# A nanobody against the strand surface of an ACT domain-containing protein

The surface this nanobody covers is made mostly of β-strands, with a short stretch of loop, and it mixes aromatic and aliphatic side chains with polar and charged ones. It belongs to an ACT domain-containing protein from Eubacteriales.

Target sequence: MAIKQLSIFVENKEGKLVTITDSIANAGIDIRALSVADTQDFGIFRLIVTDPEKAKEALESSGCFVSITQVVGVSIPDEPGSLAKIVNILARYNINIEYMYAFITVSGKEASVVLRVADNEAAEKILTENGVKLLEESDIVKF

Starting nanobody: QVQLQESGGGLVQPGGSLRLSCAASGTTIGKTALGWYRQAPGKERELVASIYREGNLRYAESVEGRFTISRDNVKNTLYLQMNSLKPEDTAMYYCRDILAESWGQGTQVTVSS

Folding the sequences together gives this model.
């Protein structure tokens, strides 16, 4: 089951991360994962948060341009080769990973990773059939 | 899933015009940031024009005054009107939902005498 990512459009990146994180914190929402895609012309801030709908409303009230993107979350052993295994499984089935990033919160035993793919259902089916644990929204809240 | 389908490319003479269209599904074009990108052979993709929020338009310097980005929220379609085309405009043109980070398949524009 896909999880919700906030995607935040940033035309001028100076100071925006502070504003975004403050807005989310003031709404009582935790950030579980963060990635910044930076280009010459603009930035996209990608966030996994505990309450994505509430966070979206808070960010929009602060003037941010925000949408929710469906992404795949996986939980893997924090061991050498675990991430490579995931990448190889998807490559074998011709599923391109457009980007990936790690969760901020750590257990010493498992790592959680976000994967952006074109077809979430196909990727989820393949990962599950190959023994990969998928994250659900309830997992995001519990971190 | 966001799906974007470009059309309207083709072969045109220098000084000519083309209008590119991008039909969108799985997204509401009035509620996202949209752009046209192009990629010439052997070069990186570059932003040509973007539109987000009412009145926020941006153009690459090389196309300013010649190209116009617009959208039709009823048809959920993004447009690029390309006038005064030059051989340097020859490229594969891609529609993008910038906020969703989703690309179309592209439409070829070739400007040749």
């Amino acid at each position: 089951m896909a999880i919700k990512q906030l995607s935040i459009f940033v035309e001028n990146k100076e100071g925006k991360l502070v504003t975004i994180t403050d807005s989310i914190a003031n709404a009582g929402i935790d950030i579980r994962a963060l990635s910044v895609a930076d280009t010459q012309d603009f930035g996209i801030f990608r966030l996994i948060v505990t309450d994505p709908e509430k966070a979206k409303e808070a960010l929009e009230s602060s003037g941010c341009f925000v949408s929710i993107t469906q992404v795949v979350g996986v939980s893997i052993p924090d061991e050498p080769g675990s991430l490579a295994k995931i990448v190889n499984i998807l490559a074998r089935y011709n599923i391109n990973i457009e980007y990936m990033y790690a969760f901020i919160t750590v257990s010493g035993k498992e790592a959680s990773v976000v994967l952006r793919v074109a077809d979430n259902e196909a990727a989820e089916k393949i990962l599950t059939e190959n023994g990969v644990k998928l994250l659900e929204e309830s997992d995001i809240v519990k971190f | 899933q966001v799906q974007l389908q470009e059309s309207g490319g083709g072969l045109v003479q220098p000084g000519g015009s083309l209008r590119l269209s991008c039909a969108a599904s799985g997204t509401t074009i009035g509620k996202t940031a949209l752009g046209w990108y192009r990629q010439a052979p052997g070069k990186e993709r570059e932003l040509v024009a973007s539109i987000y929020r009412e009145g926020n338009l941006r153009y690459a310097e090389s196309v300013e005054g010649r190209f116009t980005i617009s959208r039709d929220n009823v048809k959920n379609t993004l447009y690029l009107q390309m006038n005064s085309l030059k051989p340097e405009d020859t490229a594969m043109y891609y529609c993008r939902d910038i906020l969703a980070e989703s690309w179309g398949q592209g439409t070829q524009v070739t400007v040749s005498s």

All structures and outcomes here are computational predictions, not measurements. Numbering runs sequentially along each chain and follows no antibody scheme. Each trial makes one substitution in the parent sequence, meaning the best design so far, and is compared with it. CDR1, CDR2 and CDR3 are the nanobody's binding loops.

## Charged positions in CDR2 and CDR3

In trial 1, the prediction is that p.Arg58Glu is likely a wash. The binder's Arg58, in CDR2, lies against the target's loop residue Asp41, forming a salt bridge with it and a hydrogen bond to its backbone. Glutamate holds no lasting contact, which suggests that these interactions add little overall, perhaps because water competes well for both charges. Arg58 stays.

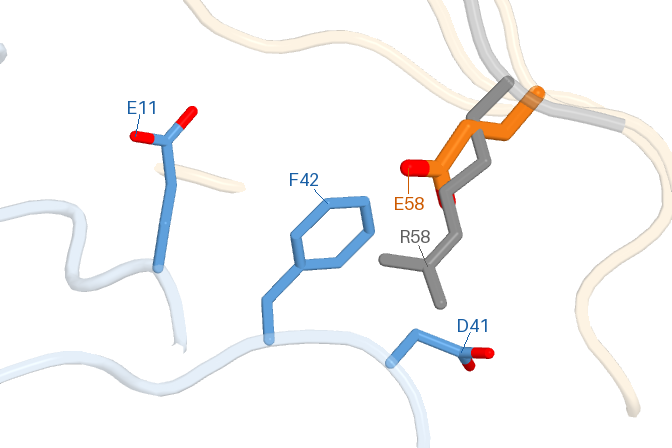
Substitution p.Arg58Glu, with the old side chain in gray, the new one in orange, and target residues Glu11, Asp41 and Phe42 in blue. Throughout, dashed lines are the polar contacts of just the one model drawn; the text follows the consensus of the predictions, so the two can differ.

Looking at p.Glu101Thr in trial 2, the predicted binding verdict is unfavorable. The binder's Glu101, in CDR3, rests on target Ile44 and forms a salt bridge with target Arg46. Threonine is shorter and uncharged, so losing that pairing is a plausible cause, although the variant cannot be placed reliably enough to read its contacts.

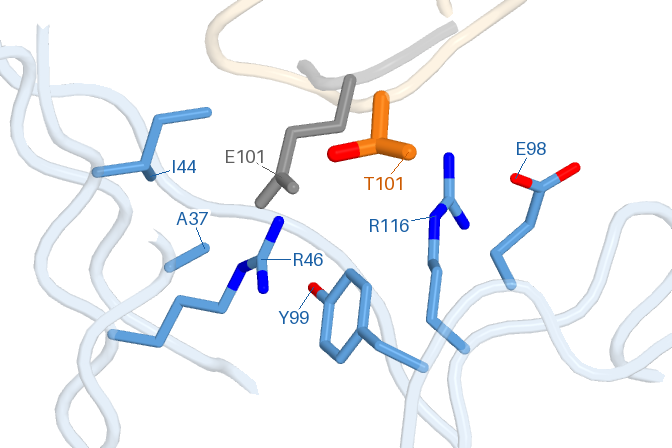
Substitution p.Glu101Thr, with target residues including Ile44, Arg46 and Arg116.

Variant p.Arg96Tyr, assessed against the target in trial 3, shows a loss in predicted affinity. The binder's Arg96, also in CDR3, only grazes target Phe42. Tyrosine finds no steady partner, while binder Glu101 gains a hydrogen bond to target Tyr99. These contacts do not explain the loss.

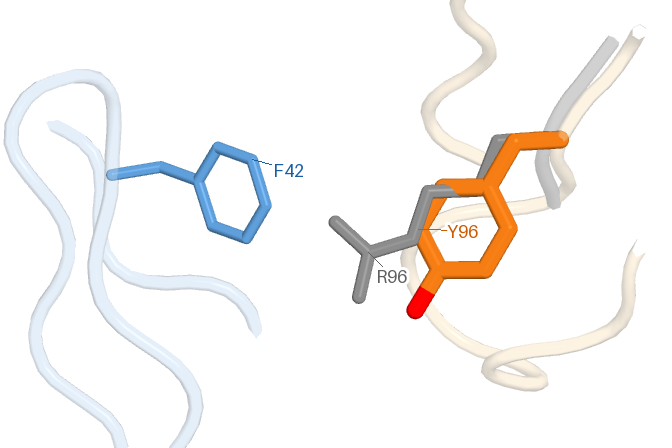
Substitution p.Arg96Tyr, shown with target Phe42.

With p.Arg58Asn in trial 4, the modelled binder may well bind the target much as before. Short, neutral asparagine scarcely reaches target Asp41, giving up arginine's salt bridge and hydrogen bond. Again, a convincing-looking ion pair appears dispensable, and the parent sequence is unchanged.

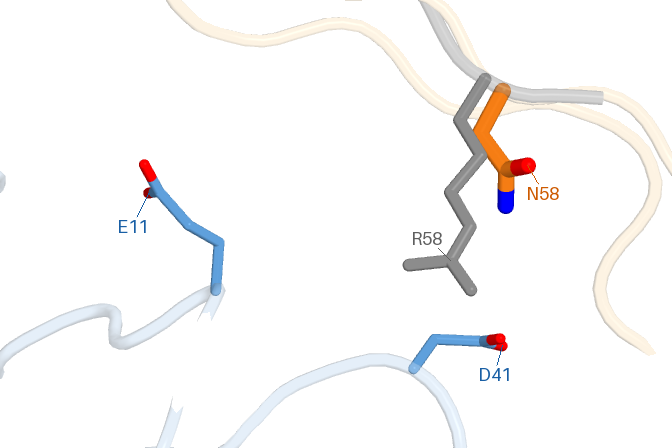
Substitution p.Arg58Asn, shown with target Glu11 and Asp41.

## CDR3 across the strands

The computed outcome of p.Ile98Glu, trial 5, is no real change in binding to the target. The binder's Ile98 sits against target Phe9 and Phe42, whereas glutamate keeps only Phe42. Meanwhile binder Tyr52 gains contact with Phe42 and loses its hydrogen bond to target Glu11. Glutamate's methylene groups may supply enough nonpolar surface to stand in for isoleucine, but the substitution is not kept.

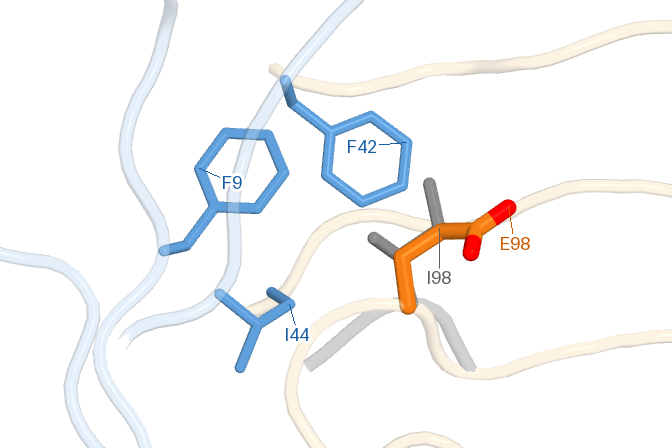
Substitution p.Ile98Glu, with target Phe9, Phe42 and Ile44.

In trial 6, p.Glu101Arg is likely a major setback for predicted binding. It removes the binder glutamate that touches target Ile44 and pairs with target Arg46, and puts a positive charge in its place. Repulsion from Arg46 is a reasonable inference, but there is no dependable pose to confirm it.

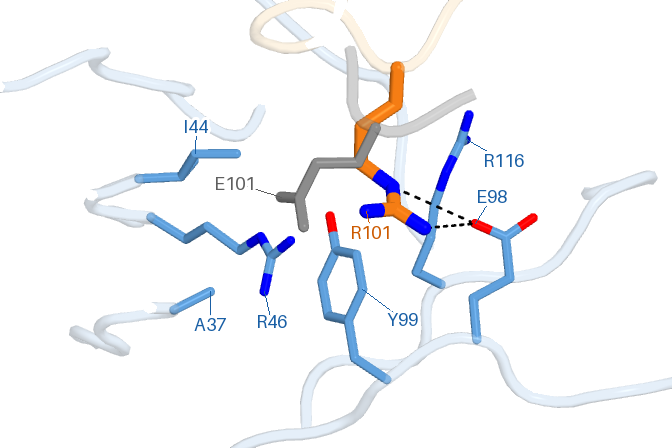
Substitution p.Glu101Arg, with target residues including Ile44, Arg46 and Glu98.

For p.Glu101Gln in trial 7, the predicted binding verdict is strongly unfavorable. The new side chain's placement is again uncertain, yet the comparison is informative. Glutamine has nearly glutamate's shape and can still form hydrogen bonds, but it cannot make a salt bridge with target Arg46. The negative charge itself therefore seems important.

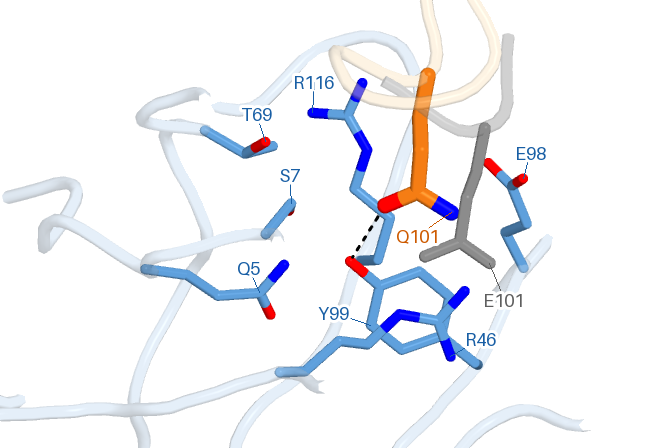
Substitution p.Glu101Gln, with target residues including Gln5, Ser7, Arg46 and Tyr99.

Variant p.Leu99Ser, in trial 8, shows a loss in computed affinity. The binder's Leu99 nestles among target Ser7, Ile8, Phe9, Phe65, Val66 and Ser67. Small, polar serine only brushes this patch, so it probably buries much less nonpolar surface. The starting design remains the parent sequence.

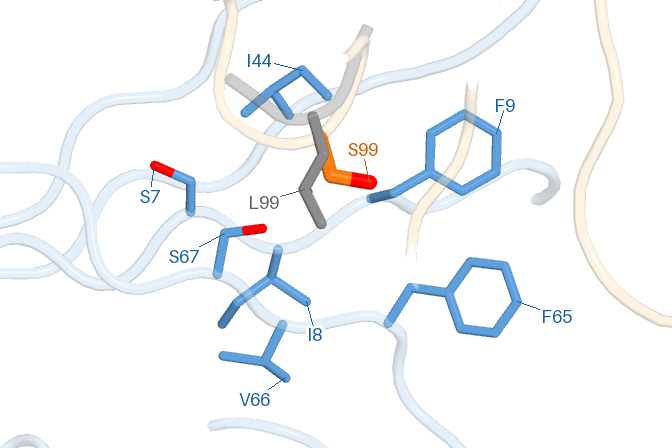
Substitution p.Leu99Ser, with target residues including Ser7, Phe9, Phe65 and Ser67.

## CDR1 and the aromatic patch

With p.Thr32Ile in trial 9, the modelled binder may well bind the target more avidly. The binder's Thr32, in CDR1, hardly meets target Phe65, while isoleucine packs against both Phe9 and Phe65. It keeps threonine's β-branched shape but replaces the hydroxyl with hydrocarbon, which should suit aromatic rings.

The pose also shifts. Binder Ala33 and Tyr52 gain contact with target Phe42, Tyr52 leaves target Glu11 for Asp41, and binder Ile98 loses target Phe9. The benefit may thus reflect this rearrangement as well as local packing. Ile32 is carried forward into the parent sequence.

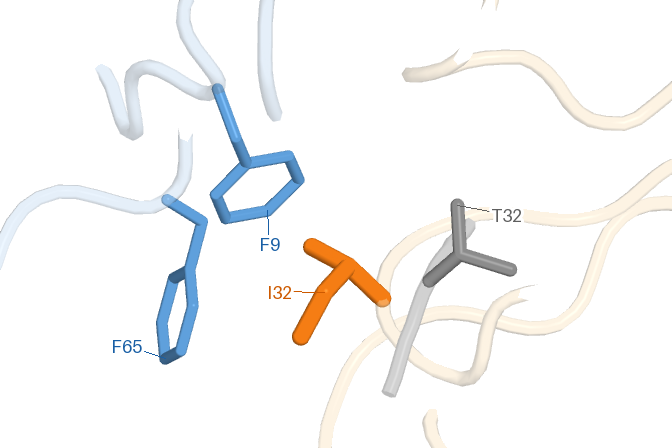
Substitution p.Thr32Ile, with target Phe9 and Phe65 and the old binder laid onto the new pose.

## The strands and their aromatic side chains

The predicted outcome of p.Glu101Gly, trial 10, is a large loss of binding to the target. In the new parent sequence, binder Glu101 keeps its salt bridge with target Arg46 and hydrogen-bonds to target Gln5, Ser7 and Tyr99, despite the like charge of target Glu98 nearby. Its backbone also bonds to target Arg116. The glycine variant has no trustworthy pose, but without a side chain it presumably forfeits most of this network.

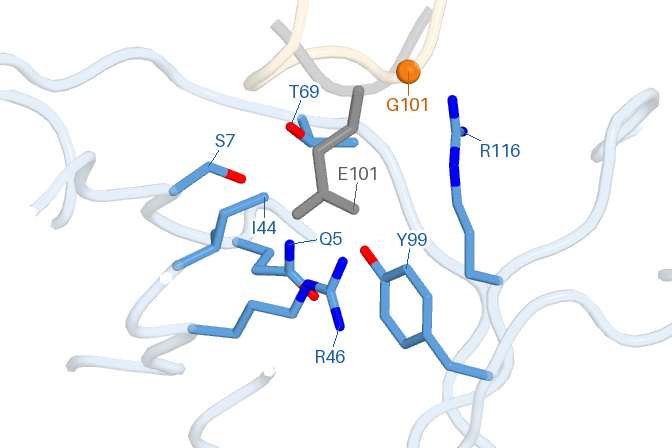
Substitution p.Glu101Gly, with target residues including Gln5, Ser7, Arg46 and Tyr99.

In trial 11, p.Leu99Val is predicted to be a setback. Binder Leu99 now contacts target Ser7, Ile8, Phe9, Phe65 and Ser67, of which valine retains only Ser7 and Phe9. Binder Ala33 and Tyr52 also lose target Phe42, and new hydrogen bonds from CDR3 to target Arg116 apparently do not compensate. Valine is hydrophobic but a carbon shorter, so reach seems to matter too.

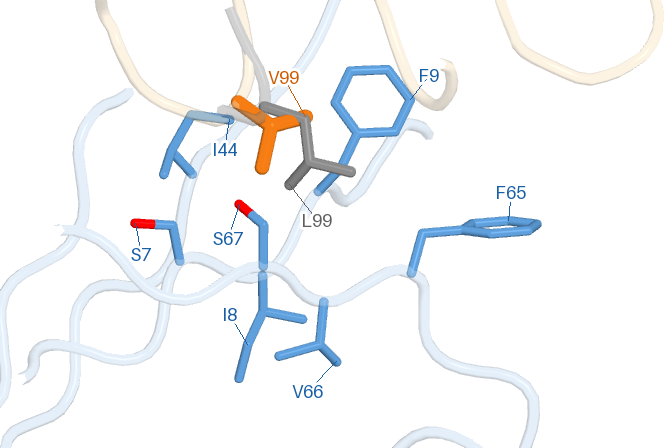
Substitution p.Leu99Val, with target residues including Ser7, Ile8, Phe9 and Phe65.

Looking at p.Tyr52Ile in trial 12, the computed binding verdict is unfavorable. The binder's Tyr52, in CDR2, spans target Phe9, Asp41 and Phe42, while isoleucine reaches only Phe9. Other packing goes too, including that of binder Ala33 against target Phe42. A broad, flat ring probably bridges strand and loop better than a compact aliphatic group.

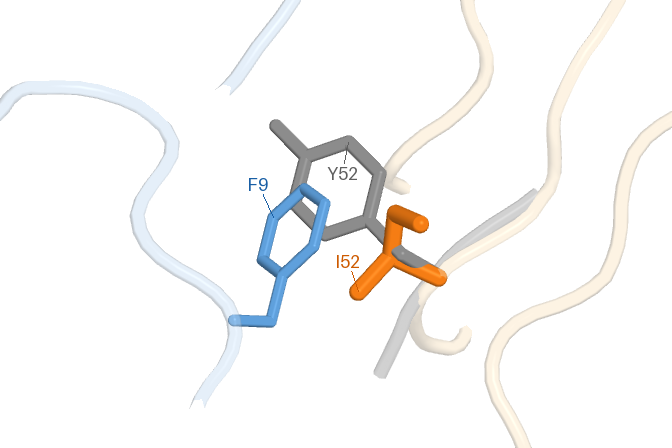
Substitution p.Tyr52Ile, with target Phe9 and the old binder laid onto the new pose.

Variant p.Ile98Phe, assessed in trial 13, shows a large loss in predicted affinity. Binder Ile98 lies against target Phe42 and Ile44, and phenylalanine keeps Phe42 but trades Ile44 for Phe9. Binder Arg53 loses its own contact with Phe9, though Tyr52 and Leu99 gain some packing. The contacts alone do not account for so large a drop. Since glutamate is tolerated here in the starting design, the rigid ring's bulk may be the difficulty.

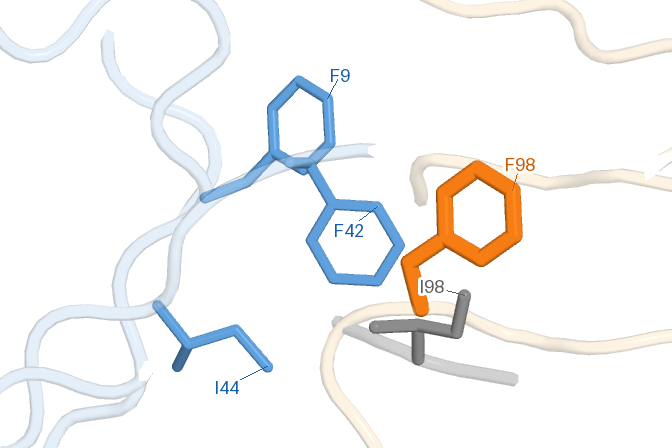
Substitution p.Ile98Phe, with target Phe9, Phe42 and Ile44.

With p.Arg96Gln in trial 14, the binder is expected to bind the target far less avidly. In the current pose, binder Arg96 forms a salt bridge with target Glu98, although it also lies near the positive target Arg46. Glutamine makes no stable contact, and binder Ile32 and Ala33 lose packing against the target's aromatic rings. Arginine may help set the binder's orientation, which would also fit the tyrosine result in a parent sequence that lacks this salt bridge.

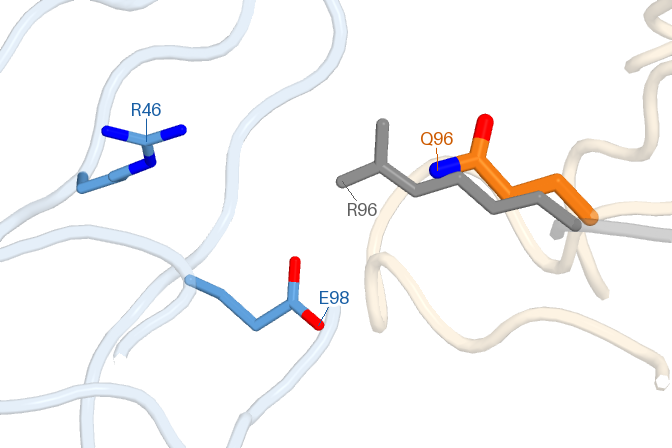
Substitution p.Arg96Gln, shown with target Arg46 and Glu98.

The modelled outcome of p.Ile32Arg, trial 15, is a severe loss of binding to the target. Where binder Ile32 presses on target Phe9 and Phe65, arginine merely skims Phe65 and Ser67. Binder Tyr52 returns to target Glu11, and both it and Ala33 let go of target Phe42. Taken with threonine, this suggests that the site prefers compact hydrocarbon to a polar or charged group.

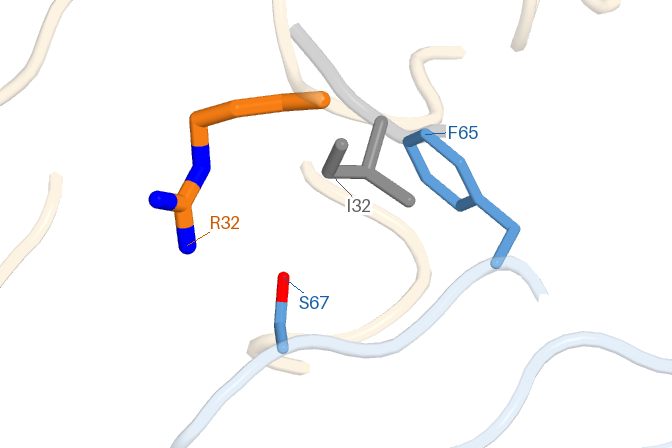
Substitution p.Ile32Arg, with target Phe65 and Ser67 and the old binder laid onto the new pose.

In trial 16, p.Leu99Ile is likely a setback, according to the prediction. Isoleucine preserves leucine's contacts with target Ser7, Phe9 and Phe65 but misses Ile8 and Ser67. As with valine, binder Ala33 and Tyr52 lose target Phe42. Leucine and isoleucine are isomers, so the difference points to shape: branching next to the backbone seems to fit this patch less well. Leu99 stays.

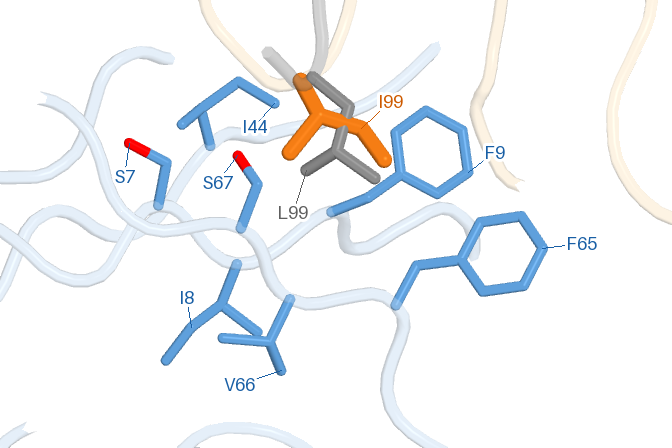
Substitution p.Leu99Ile, with target residues including Ile8, Phe9, Phe65 and Ser67.

## The target's Asp41 loop and nearby strands

Looking at p.Arg58His in trial 17, the predicted binding verdict is favorable. The salt bridge from binder Arg58 to target Asp41 gives way to a hydrogen bond from histidine to the same residue. Histidine is less flexible and usually neutral, so it may cost less to immobilize and strip of water. Glutamate and asparagine, both tried in the starting design, make no such bond and bring no gain. His58 joins Ile32 in the parent sequence.

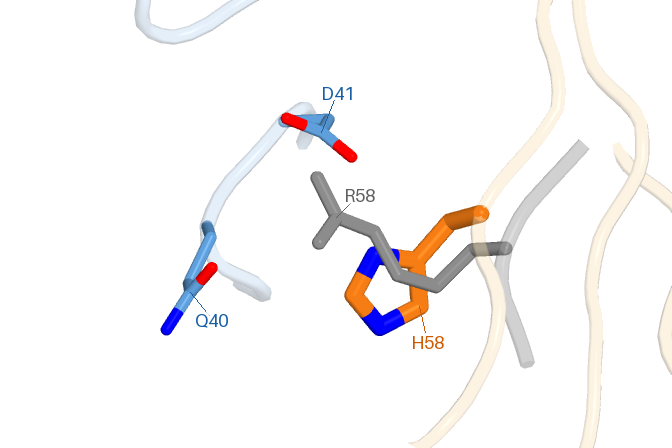
Substitution p.Arg58His, shown with target Gln40 and Asp41.

Variant p.Leu99Tyr, in trial 18, shows a steep loss in computed affinity. Binder Leu99 fits against target Ser7, Ile8, Phe9, Phe65 and Ser67, whereas the tyrosine variant cannot be positioned with confidence. A long, hydroxyl-tipped ring may be too large for the space, and the substitution is not kept.

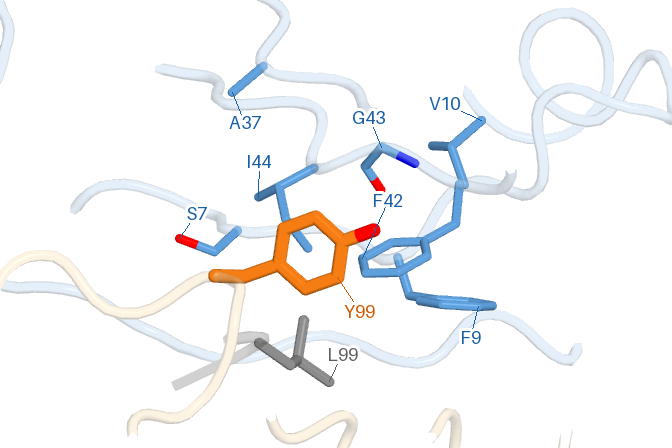
Substitution p.Leu99Tyr, laid onto the earlier design's pose, with target residues including Ser7, Phe9, Phe42 and Ile44.

## The interface as a whole

The best design overall carries p.Thr32Ile and p.Arg58His. It is predicted to bind far better than the starting nanobody, with moderate confidence in the modelled interface.

Final sequence: QVQLQESGGGLVQPGGSLRLSCAASGTTIGKIALGWYRQAPGKERELVASIYREGNLHYAESVEGRFTISRDNVKNTLYLQMNSLKPEDTAMYYCRDILAESWGQGTQVTVSS

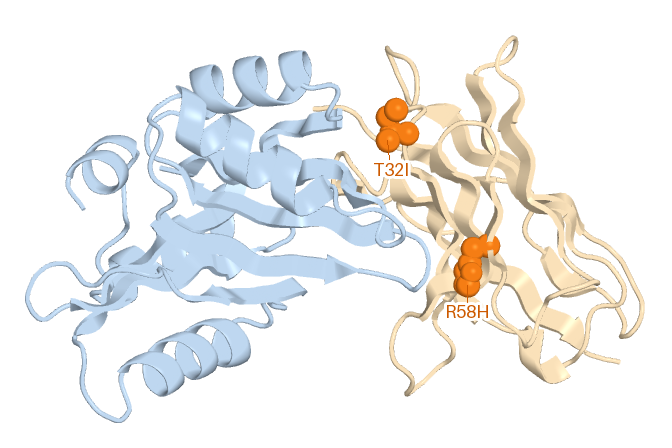
The whole final complex, with the target in pale blue, the binder in pale orange, and the side chains changed by p.Thr32Ile and p.Arg58His as orange spheres.

The predictions favor a binder that covers the target's Phe9, Phe42 and Phe65 with closely fitting, largely nonpolar side chains. Among the residues tried, that means isoleucine at binder position 32, tyrosine at 52 and specifically leucine at 99. Binder position 98 suits isoleucine and, at least in the starting design, tolerates glutamate.

Beside this patch, they favor glutamate at binder position 101, facing target Arg46, and arginine at 96, facing target Glu98. Binder position 58 is more forgiving, with a preference for a histidine that hydrogen-bonds to target Asp41. In the binder, the predictions argue against removing the charge at 96 or 101, placing arginine at 32 or phenylalanine at 98, trading the ring at 52 for isoleucine, and making position 99 smaller, β-branched or as bulky as tyrosine.